Swapping side chains in an antibody against YcfA

The binder covered a stretch of beta strands on YcfA, along with neighbouring loops and part of a helix, where arginines and histidines lay beside nonpolar side chains. YcfA is a bacterial protein of the HicA-like family, and the binder was an antibody Fv.

Target sequence: MPKLPVVSGAEVVRALERLGFVIVRQRGSHLVMRRGSAGCVVPNHRELKVGTLVGVLKQAGVSIEAFLEALHA

Starting binder: VH: QVQLQQSGAELVRAGSSVKMSCKASGYTSTDYSMNWVKQRPGQGLEWIGYIWPEDGETSYNEKFKGKTTLTVDRSSSTAYMQLRSLTSEDAAVYFCARRDPLGELGGGPYEASWGQGTTLTVSS VL: DIQMTQTTSSLSASLGDRVTISCRASQDIRSYLNWYQQKPDGTVKLLIYYANNLQSGVPSRFSGSGSGTDYSLTISNLEHEDIATYFCQQDYGTHMTFGGGTKLEIK

Here is the predicted structure of the unmutated complex.
């Protein structure tokens, strides 16, 4: 299992946008993103806890490998 | 499949404070906001505010800023609402409710639930 | 904040009837509209989410419709257990806002 990096909410949003997600709603500092029937909620913080990142990726149906590839593109 | 269990009825003197609780149990899901709703006798539902349990972010209905403090204890999966400087206007039933931010998505049960309510009575 | 209006505050109907409860939003809420049932004992249950999706465990005689600013809840084949107050709630914005409620009585 690859080690998850320390990332910001903005970096997560950017990686998910590269994977075809779009922001559809905002609830305070939380951004709701969708890709077709897939969706997730990204806290727009300077640093996401690892558990938070794992939860976002699980919710989105995005593998850690796909996320890391999109993050470093 | 989250179940919300609220603390019991409260009888509290005007001018003092009260803190009520909402404990979540059941299937673990993505972090959702915990919302609080007020209902006075014979009245409709009035949103108070939310807290995101994971990061503690709050947002309040302007009417309740200064009246209300929302907190969470993540280790016990319990959210709290404190009401201060109680008056007869605060006598109501208070509900907690989880709000599913993805509500249009299929594939599993829509995760939203309401607690049973906590009745607050304020004495002179 | 987005205002939610239920112009009918109470309804009286007979067992077996079909009733429709209307709800209007002050702006387009993109079908992010929920319907709730509050029983006389005060318990609140979600019936419909995203305008027309039936919540698990809710009888199929309940249905939702509408889009944009105009939404409806329909209850077919009324049963005694349907005595309740019904609220719409917009789920589009940061804040939750509710319609004023429609109380259903069975005569």
């Amino acid at each position: 299992m690859p080690k998850l990096p320390v990332v910001s909410g903005a970096e997560v949003v950017r990686a998910l946008e590269r994977l075809g997600f779009v922001i559809v709603r905002q609830r305070g500092s939380h951004l709701v993103m969708r890709r077709g029937s897939a969706g997730c909620v990204v806290p727009n913080h300077r640093e996401l806890k690892v558990g938070t990142l794992v939860g976002v990726l699980k919710q989105a149906g995005v593998s850690i490998e796909a996320f890391l590839e999109a993050l470093h593109a | 499949q989250v179940q919300l269990q609220q603390s019991g009825a409260e009888l509290v003197r005007a001018g003092s404070s009260v803190k009520m609780s909402c404990k979540a149990s059941g299937y673990t899901s993505t972090d959702y906001s915990m919302n609080w709703v007020k209902q006075r006798p014979g009245q409709g539902l009035e949103w108070i505010g939310y807290i995101w349990p994971e990061d503690g972010e709050t947002s309040y209905n302007e009417k309740f800023k200064g009246k209300t403090t929302l907190t969470v204890d993540r280790s016990s999966s319990t959210a709290y609402m404190q009401l201060r400087s109680l008056t007869s206007e605060d006598a109501a039933v208070y509900f907690c409710a989880r709000r599913d931010p993805l509500g249009e998505l299929g594939g599993g049960p829509y995760e939203a639930s309401w607690g049973q309510g906590t009745t607050l009575t304020v004495s002179s | 904040d987005i205002q939610m209006t239920q112009t009918t505050s109470s309804l009286s109907a007979s067992l077996g009837d079909r009733v429709t409860i209307s709800c209007r939003a002050s702006q387009d809420i993109r079908s992010y509209l929920n319907w709730y049932q509050q029983k006389p004992d005060g318990t609140v249950k979600l019936l419909i989410y995203y305008a027309n999706n039936l919540q698990s465990g809710v009888p199929s005689r309940f249905s939702g419709s509408g889009s944009g600013t105009d939404y409806s809840l329909t209850i077919s084949n009324l049963e005694h257990e349907d005595i309740a107050t019904y609220f719409c709630q917009q789920d589009y914005g940061t804040h939750m806002t509710f319609g004023g409620g429609t109380k259903l009585e069975i005569k």

Every complex described here was a computer model, and every binding outcome a prediction rather than a measurement. Binder residues carry HC or LC for the heavy or light chain, numbered sequentially along each, and unlabelled residues are the target's. Each design was built on and compared with the template, the best binder up to that point.

Here is what HC W52A did in the first design: it lowered predicted affinity. This CDR-H2 tryptophan had lain against H30 and hydrogen-bonded to it. Alanine has neither the broad ring nor the donor group, a likely cause, though the variant could not be placed reliably on the target.

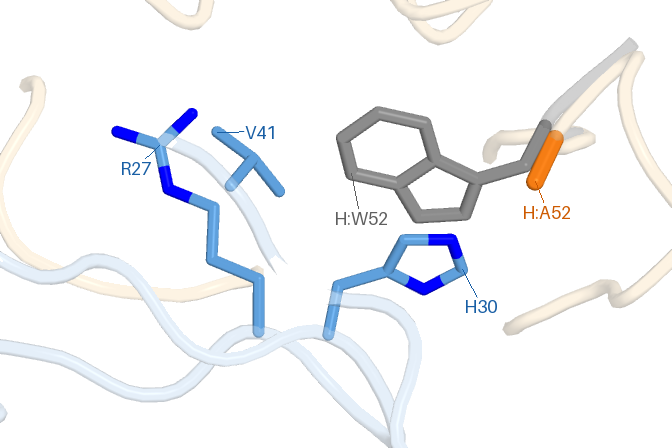
HC W52A overlaid on the earlier pose near R27, H30 and V41, with the old side chain gray, the new one orange and target residues blue. Here and below, any dashes link polar atoms that lie close in one sampled model; the description keeps to bonds found in a majority of the models.

HC E104D with LC D91Y was a large loss for predicted binding. HC E104 in CDR-H3 had formed a salt bridge with R25, and LC D91 in CDR-L3 another with R27. The variant's pose was uncertain, but shortening one acid and removing the other may have undermined both pairings.

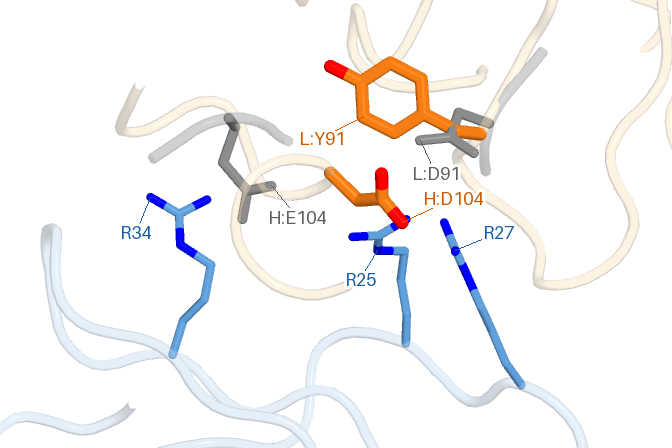
LC D91Y and HC E104D overlaid on the earlier pose near R25, R27 and R34.

Modelled engagement of the target by the HC E57Y variant waned. The CDR-H2 glutamate had hydrogen-bonded to H30 and to the side chain and backbone of S29. No dependable pose emerged, but a bulky tyrosine probably could not reproduce the carboxylate's bonds.

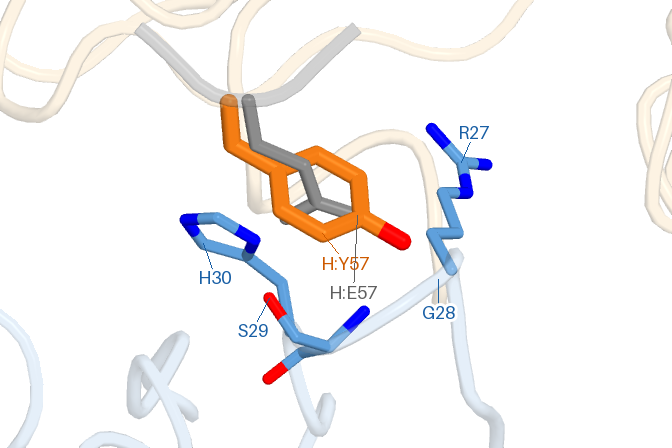
HC E57Y overlaid on the earlier pose near R27, G28, S29 and H30.

When LC T94D was introduced, predicted binding tightened. The aspartate still rested against R27, but its hydrogen bond went to the backbone of G28 instead of Q26. The pose shifted, and the backbones of LC Y92 and LC G93 gained hydrogen bonds to R27. Extra negative charge plausibly suited this arginine's surroundings. The design became the template.

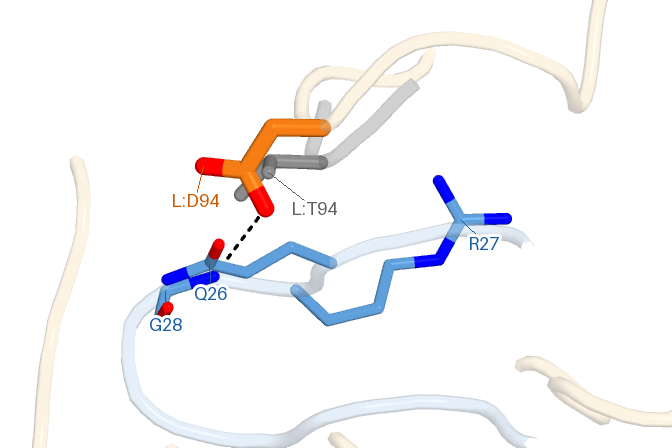
LC T94D with Q26, R27 and G28.

Together, HC P101R, HC L105I and LC D94N left predicted affinity about where it was. In a different pose, the two CDR-H3 positions changed partners: HC 101 went from R25 and V41 to Q59, and HC 105 from R34 and S37 to H30. LC N94 had no lasting contact. The rearrangement obscured each swap's effect, and the template stayed.

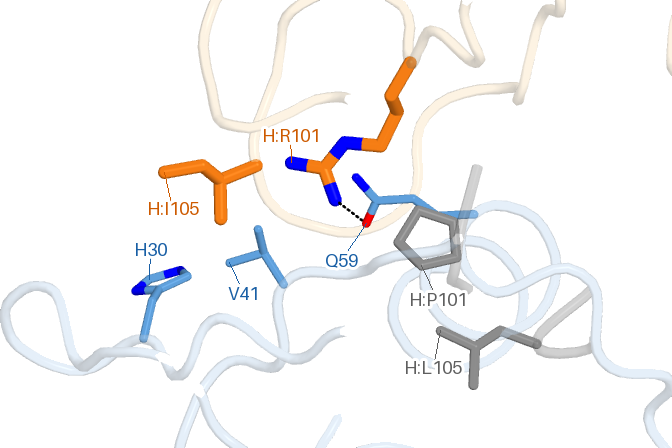
HC L105I and HC P101R near H30, V41 and Q59, with the old binder overlaid on the new pose.

HC W52Q with HC E57Y was a loss for computed binding. In the template, the tryptophan covered R27, H30 and V41, while the glutamate held S29 and H30. Glutamine can hydrogen-bond but offers far less nonpolar surface, and the tyrosine had already fared poorly alone. The variant's own contacts were uncertain.

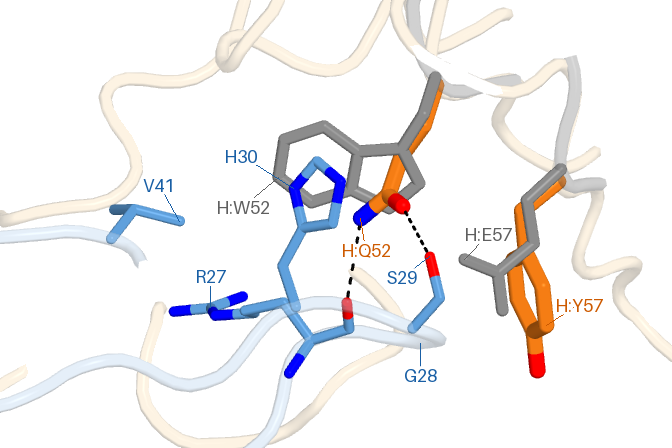
HC E57Y and HC W52Q with R27, G28, S29, H30 and V41.

Predicted engagement weakened for the variant carrying HC Y50E, HC R99K and LC G93R. HC E50 traded a hydrogen bond to the G28 backbone for a salt bridge with R27, and LC D91 gained one with R25. However, HC K99 kept a positive charge beside R27, LC R93 lost the backbone bond to R27 and only grazed Q26, and HC W52, HC D55 and HC E57 each gave up a contact. The new salt bridges apparently did not cover those costs.

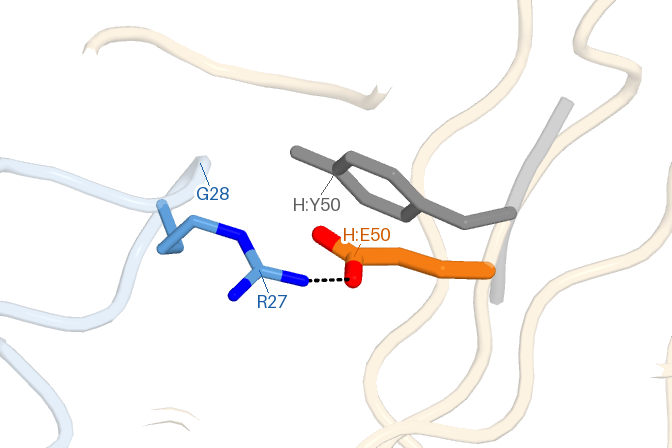
HC Y50E with R27 and G28.

With HC D55L and HC E57Y introduced, modelled binding was much looser. HC D55 had leaned on H45 and hydrogen-bonded to it, a bond leucine cannot make. No trustworthy pose resulted, but the drop exceeded that for HC E57Y on the starting binder, suggesting that both CDR-H2 acids mattered.

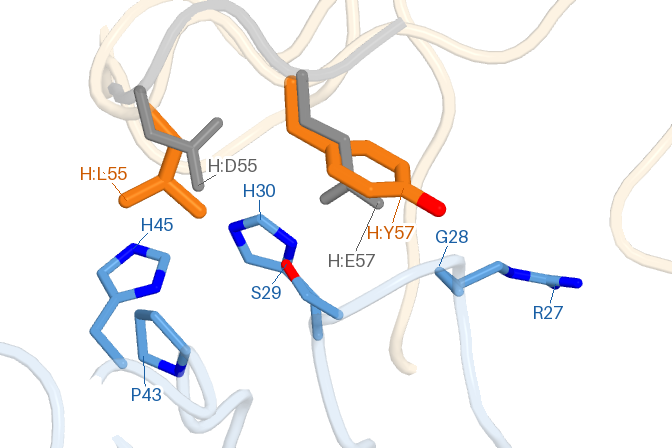
HC E57Y and HC D55L overlaid on the earlier pose near the R27 to H30 stretch, P43 and H45.

Here is what HC E57L with HC P101V did: it sharply lowered predicted affinity, leaving the pose unresolved. Leucine could not supply the glutamate's hydrogen bonds to S29 and H30. The proline had touched V41 and bonded to R25 through its backbone, so valine may also have disturbed the shape of CDR-H3.

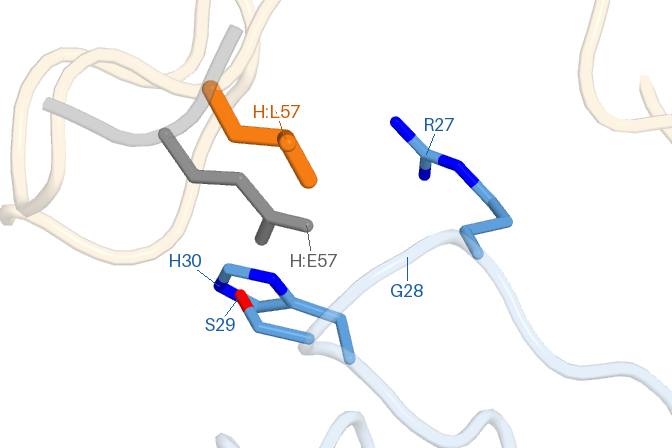
HC E57L with R27, G28, S29 and H30.

LC Y92R with LC G93R was a predicted loss for binding. Both positions had bonded to R27 through their backbones. LC R93 kept that bond, but LC R92 merely brushed R25 and R27. Added positive charge was probably unwelcome so near the target's arginines.

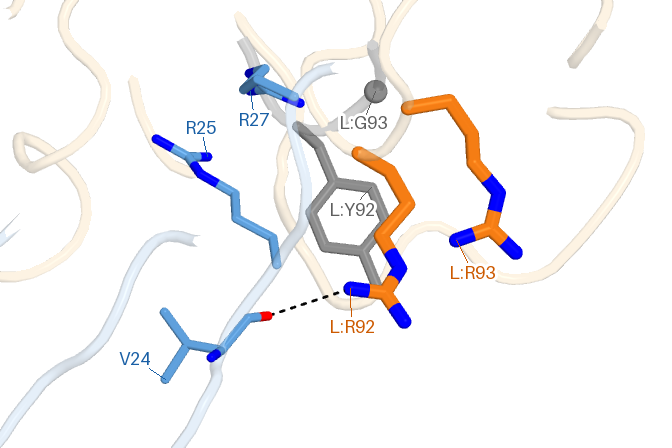
LC Y92R and LC G93R with V24, R25 and R27.

Computed engagement by the LC N52S variant persisted essentially unchanged. Neither asparagine nor serine at this CDR-L2 position made consistent contact with the target, which probably explains the indifference. The swap was not kept.

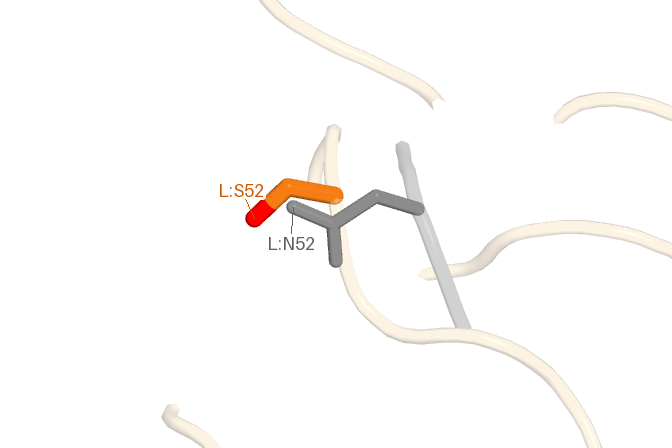
LC N52S, with no target residue near enough to draw.

Introducing HC W52L and LC Y92F made predicted binding far looser, with no reliable pose. Leucine is nonpolar but smaller than the ring that had spanned R27, H30 and V41. LC Y92 had bonded to R27 through its backbone, which phenylalanine retains, so the tryptophan was the likelier cause, though the pair could not settle that.

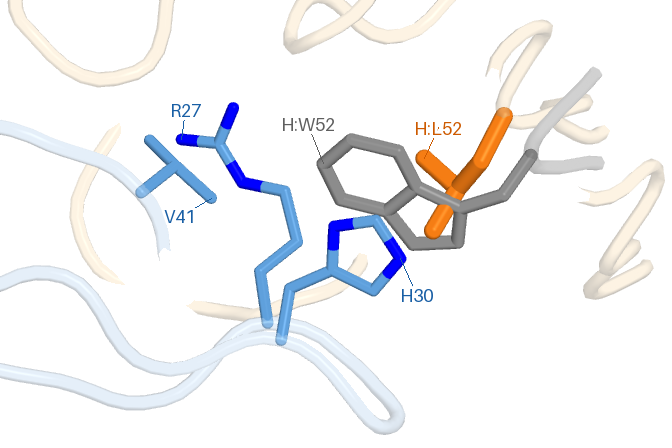
HC W52L with R27, H30 and V41.

Here is what HC D31L with LC Y32F did: it raised predicted affinity. The CDR-H1 aspartate had scarcely reached V41 and Q59, whereas leucine nestled against V41, P43, G55, V56 and Q59. LC F32 lay against R25 as the tyrosine had, and HC E54 gained a hydrogen bond to H45. Filling a largely nonpolar patch was a plausible explanation, although neither swap was tested alone. Both entered the template.

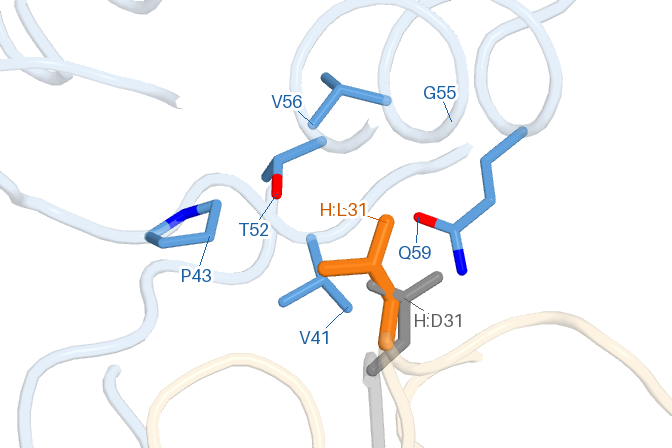
HC D31L with V41, P43, T52, G55, V56 and Q59.

The combination of HC S33T, HC G103I and LC G93D was a gain for predicted binding. Neither HC position held a steady target contact before or after, and LC D93 lost the backbone bond to R27 and only skimmed R25. Elsewhere, HC L102 gained contact with V41 and LC Y92 a backbone bond to R25, while HC W52 stopped packing against R27 and HC P101 lost its bond to R25. These contacts did not clearly explain the gain, though added negative charge may have helped. All three swaps were carried forward.

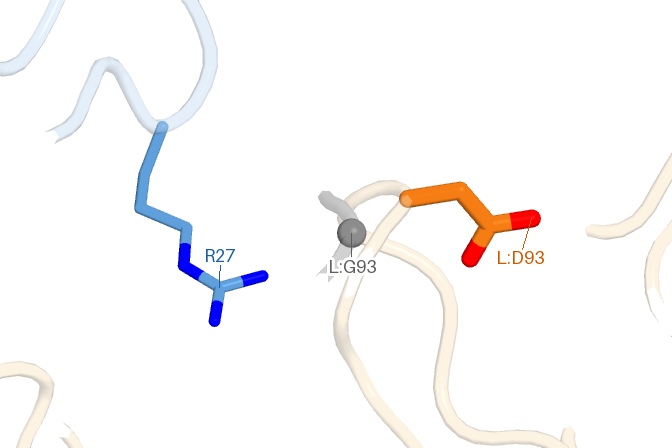
LC G93D with R27.

Modelled engagement by the variant with HC W52L alone declined. Tryptophan had hydrogen-bonded to the R27 backbone and contacted H30 and V41, while leucine reached only H30. Despite some new contacts nearby, HC L31 also slipped off V56 and Q59, suggesting that the large ring helped seat its neighbours.

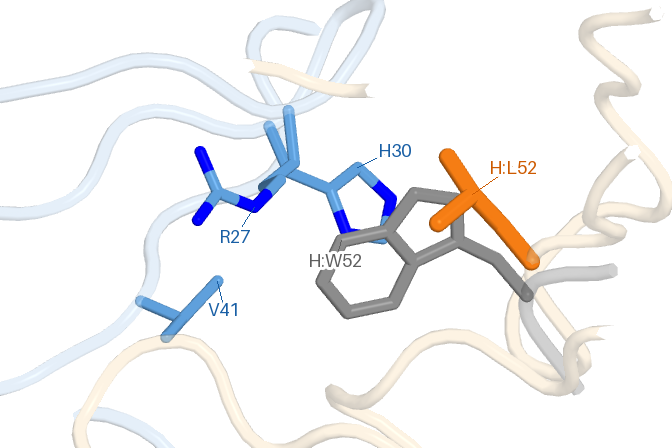
HC W52L with R27, H30 and V41.

When HC D55H was introduced, predicted binding loosened. Histidine still touched H45 but lost the aspartate's hydrogen bond, and HC E54 lost its bond to H45 too. A new salt bridge from HC E104 to R34 did not appear to compensate. H45 seemed to prefer a carboxylate partner.

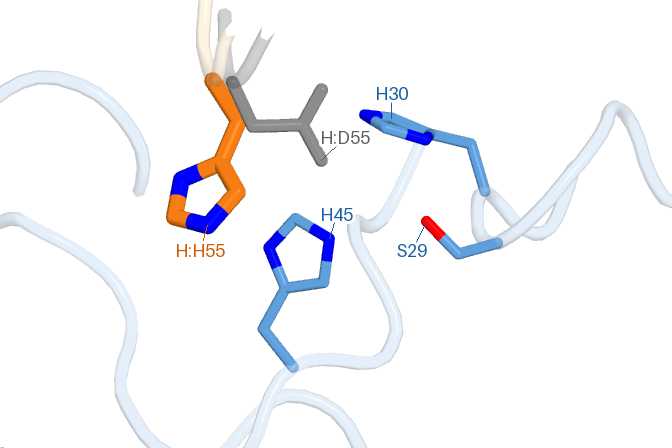
HC D55H with S29, H30 and H45.

Here is what HC E104F did: it kept predicted affinity roughly unchanged. The glutamate's salt bridges with R25 and R27 gave way to packing against V24, V32 and R34, and HC L102 gained contact with Q59. Nonpolar contact may have offset the lost charge pairing. The template was retained.

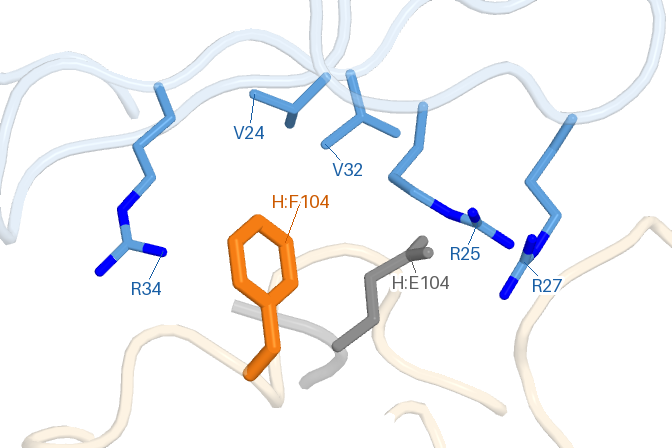
HC E104F with V24, R25, R27, V32 and R34.

The best design overall carried HC D31L, HC S33T, HC G103I, LC Y32F, LC G93D and LC T94D. It was predicted to bind far better than the start, with moderate confidence in its modelled interface.

Final binder: VH: QVQLQQSGAELVRAGSSVKMSCKASGYTSTLYTMNWVKQRPGQGLEWIGYIWPEDGETSYNEKFKGKTTLTVDRSSSTAYMQLRSLTSEDAAVYFCARRDPLIELGGGPYEASWGQGTTLTVSS VL: DIQMTQTTSSLSASLGDRVTISCRASQDIRSFLNWYQQKPDGTVKLLIYYANNLQSGVPSRFSGSGSGTDYSLTISNLEHEDIATYFCQQDYDDHMTFGGGTKLEIK

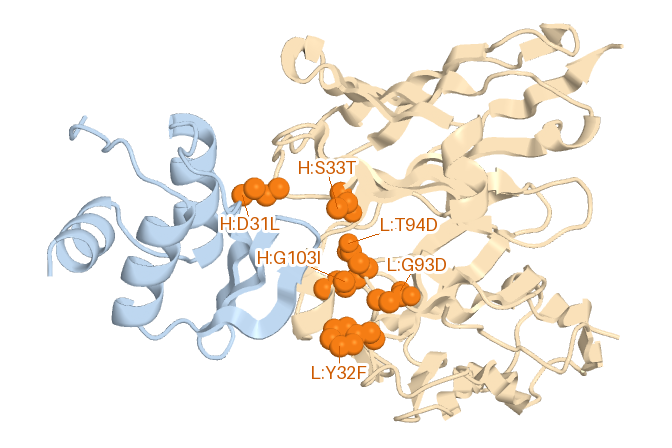
The whole final complex, with the target pale blue, the binder pale orange and side chains that differ from the start as orange spheres.

On this target, the predictions favored tryptophan at HC 52, against H30 and V41, and acids at HC 55 and HC 57 to hydrogen-bond with H45, S29 and H30, joined by HC E54. They favored acids at LC 91 and LC 94, both salt-bridged to R27 in the final model, though LC 91 was only tested alongside another swap. Nonpolar side chains suited the surface around V41, where HC L31, HC P101 and HC L102 sat. HC 104 accepted either glutamate or phenylalanine.

The predictions disfavored smaller side chains at HC 52, loss of the acids at HC 55 and HC 57, and combinations that put arginine into CDR-L3 near R25 and R27. They also argued against adding a salt bridge at the expense of the CDR-H2 contacts.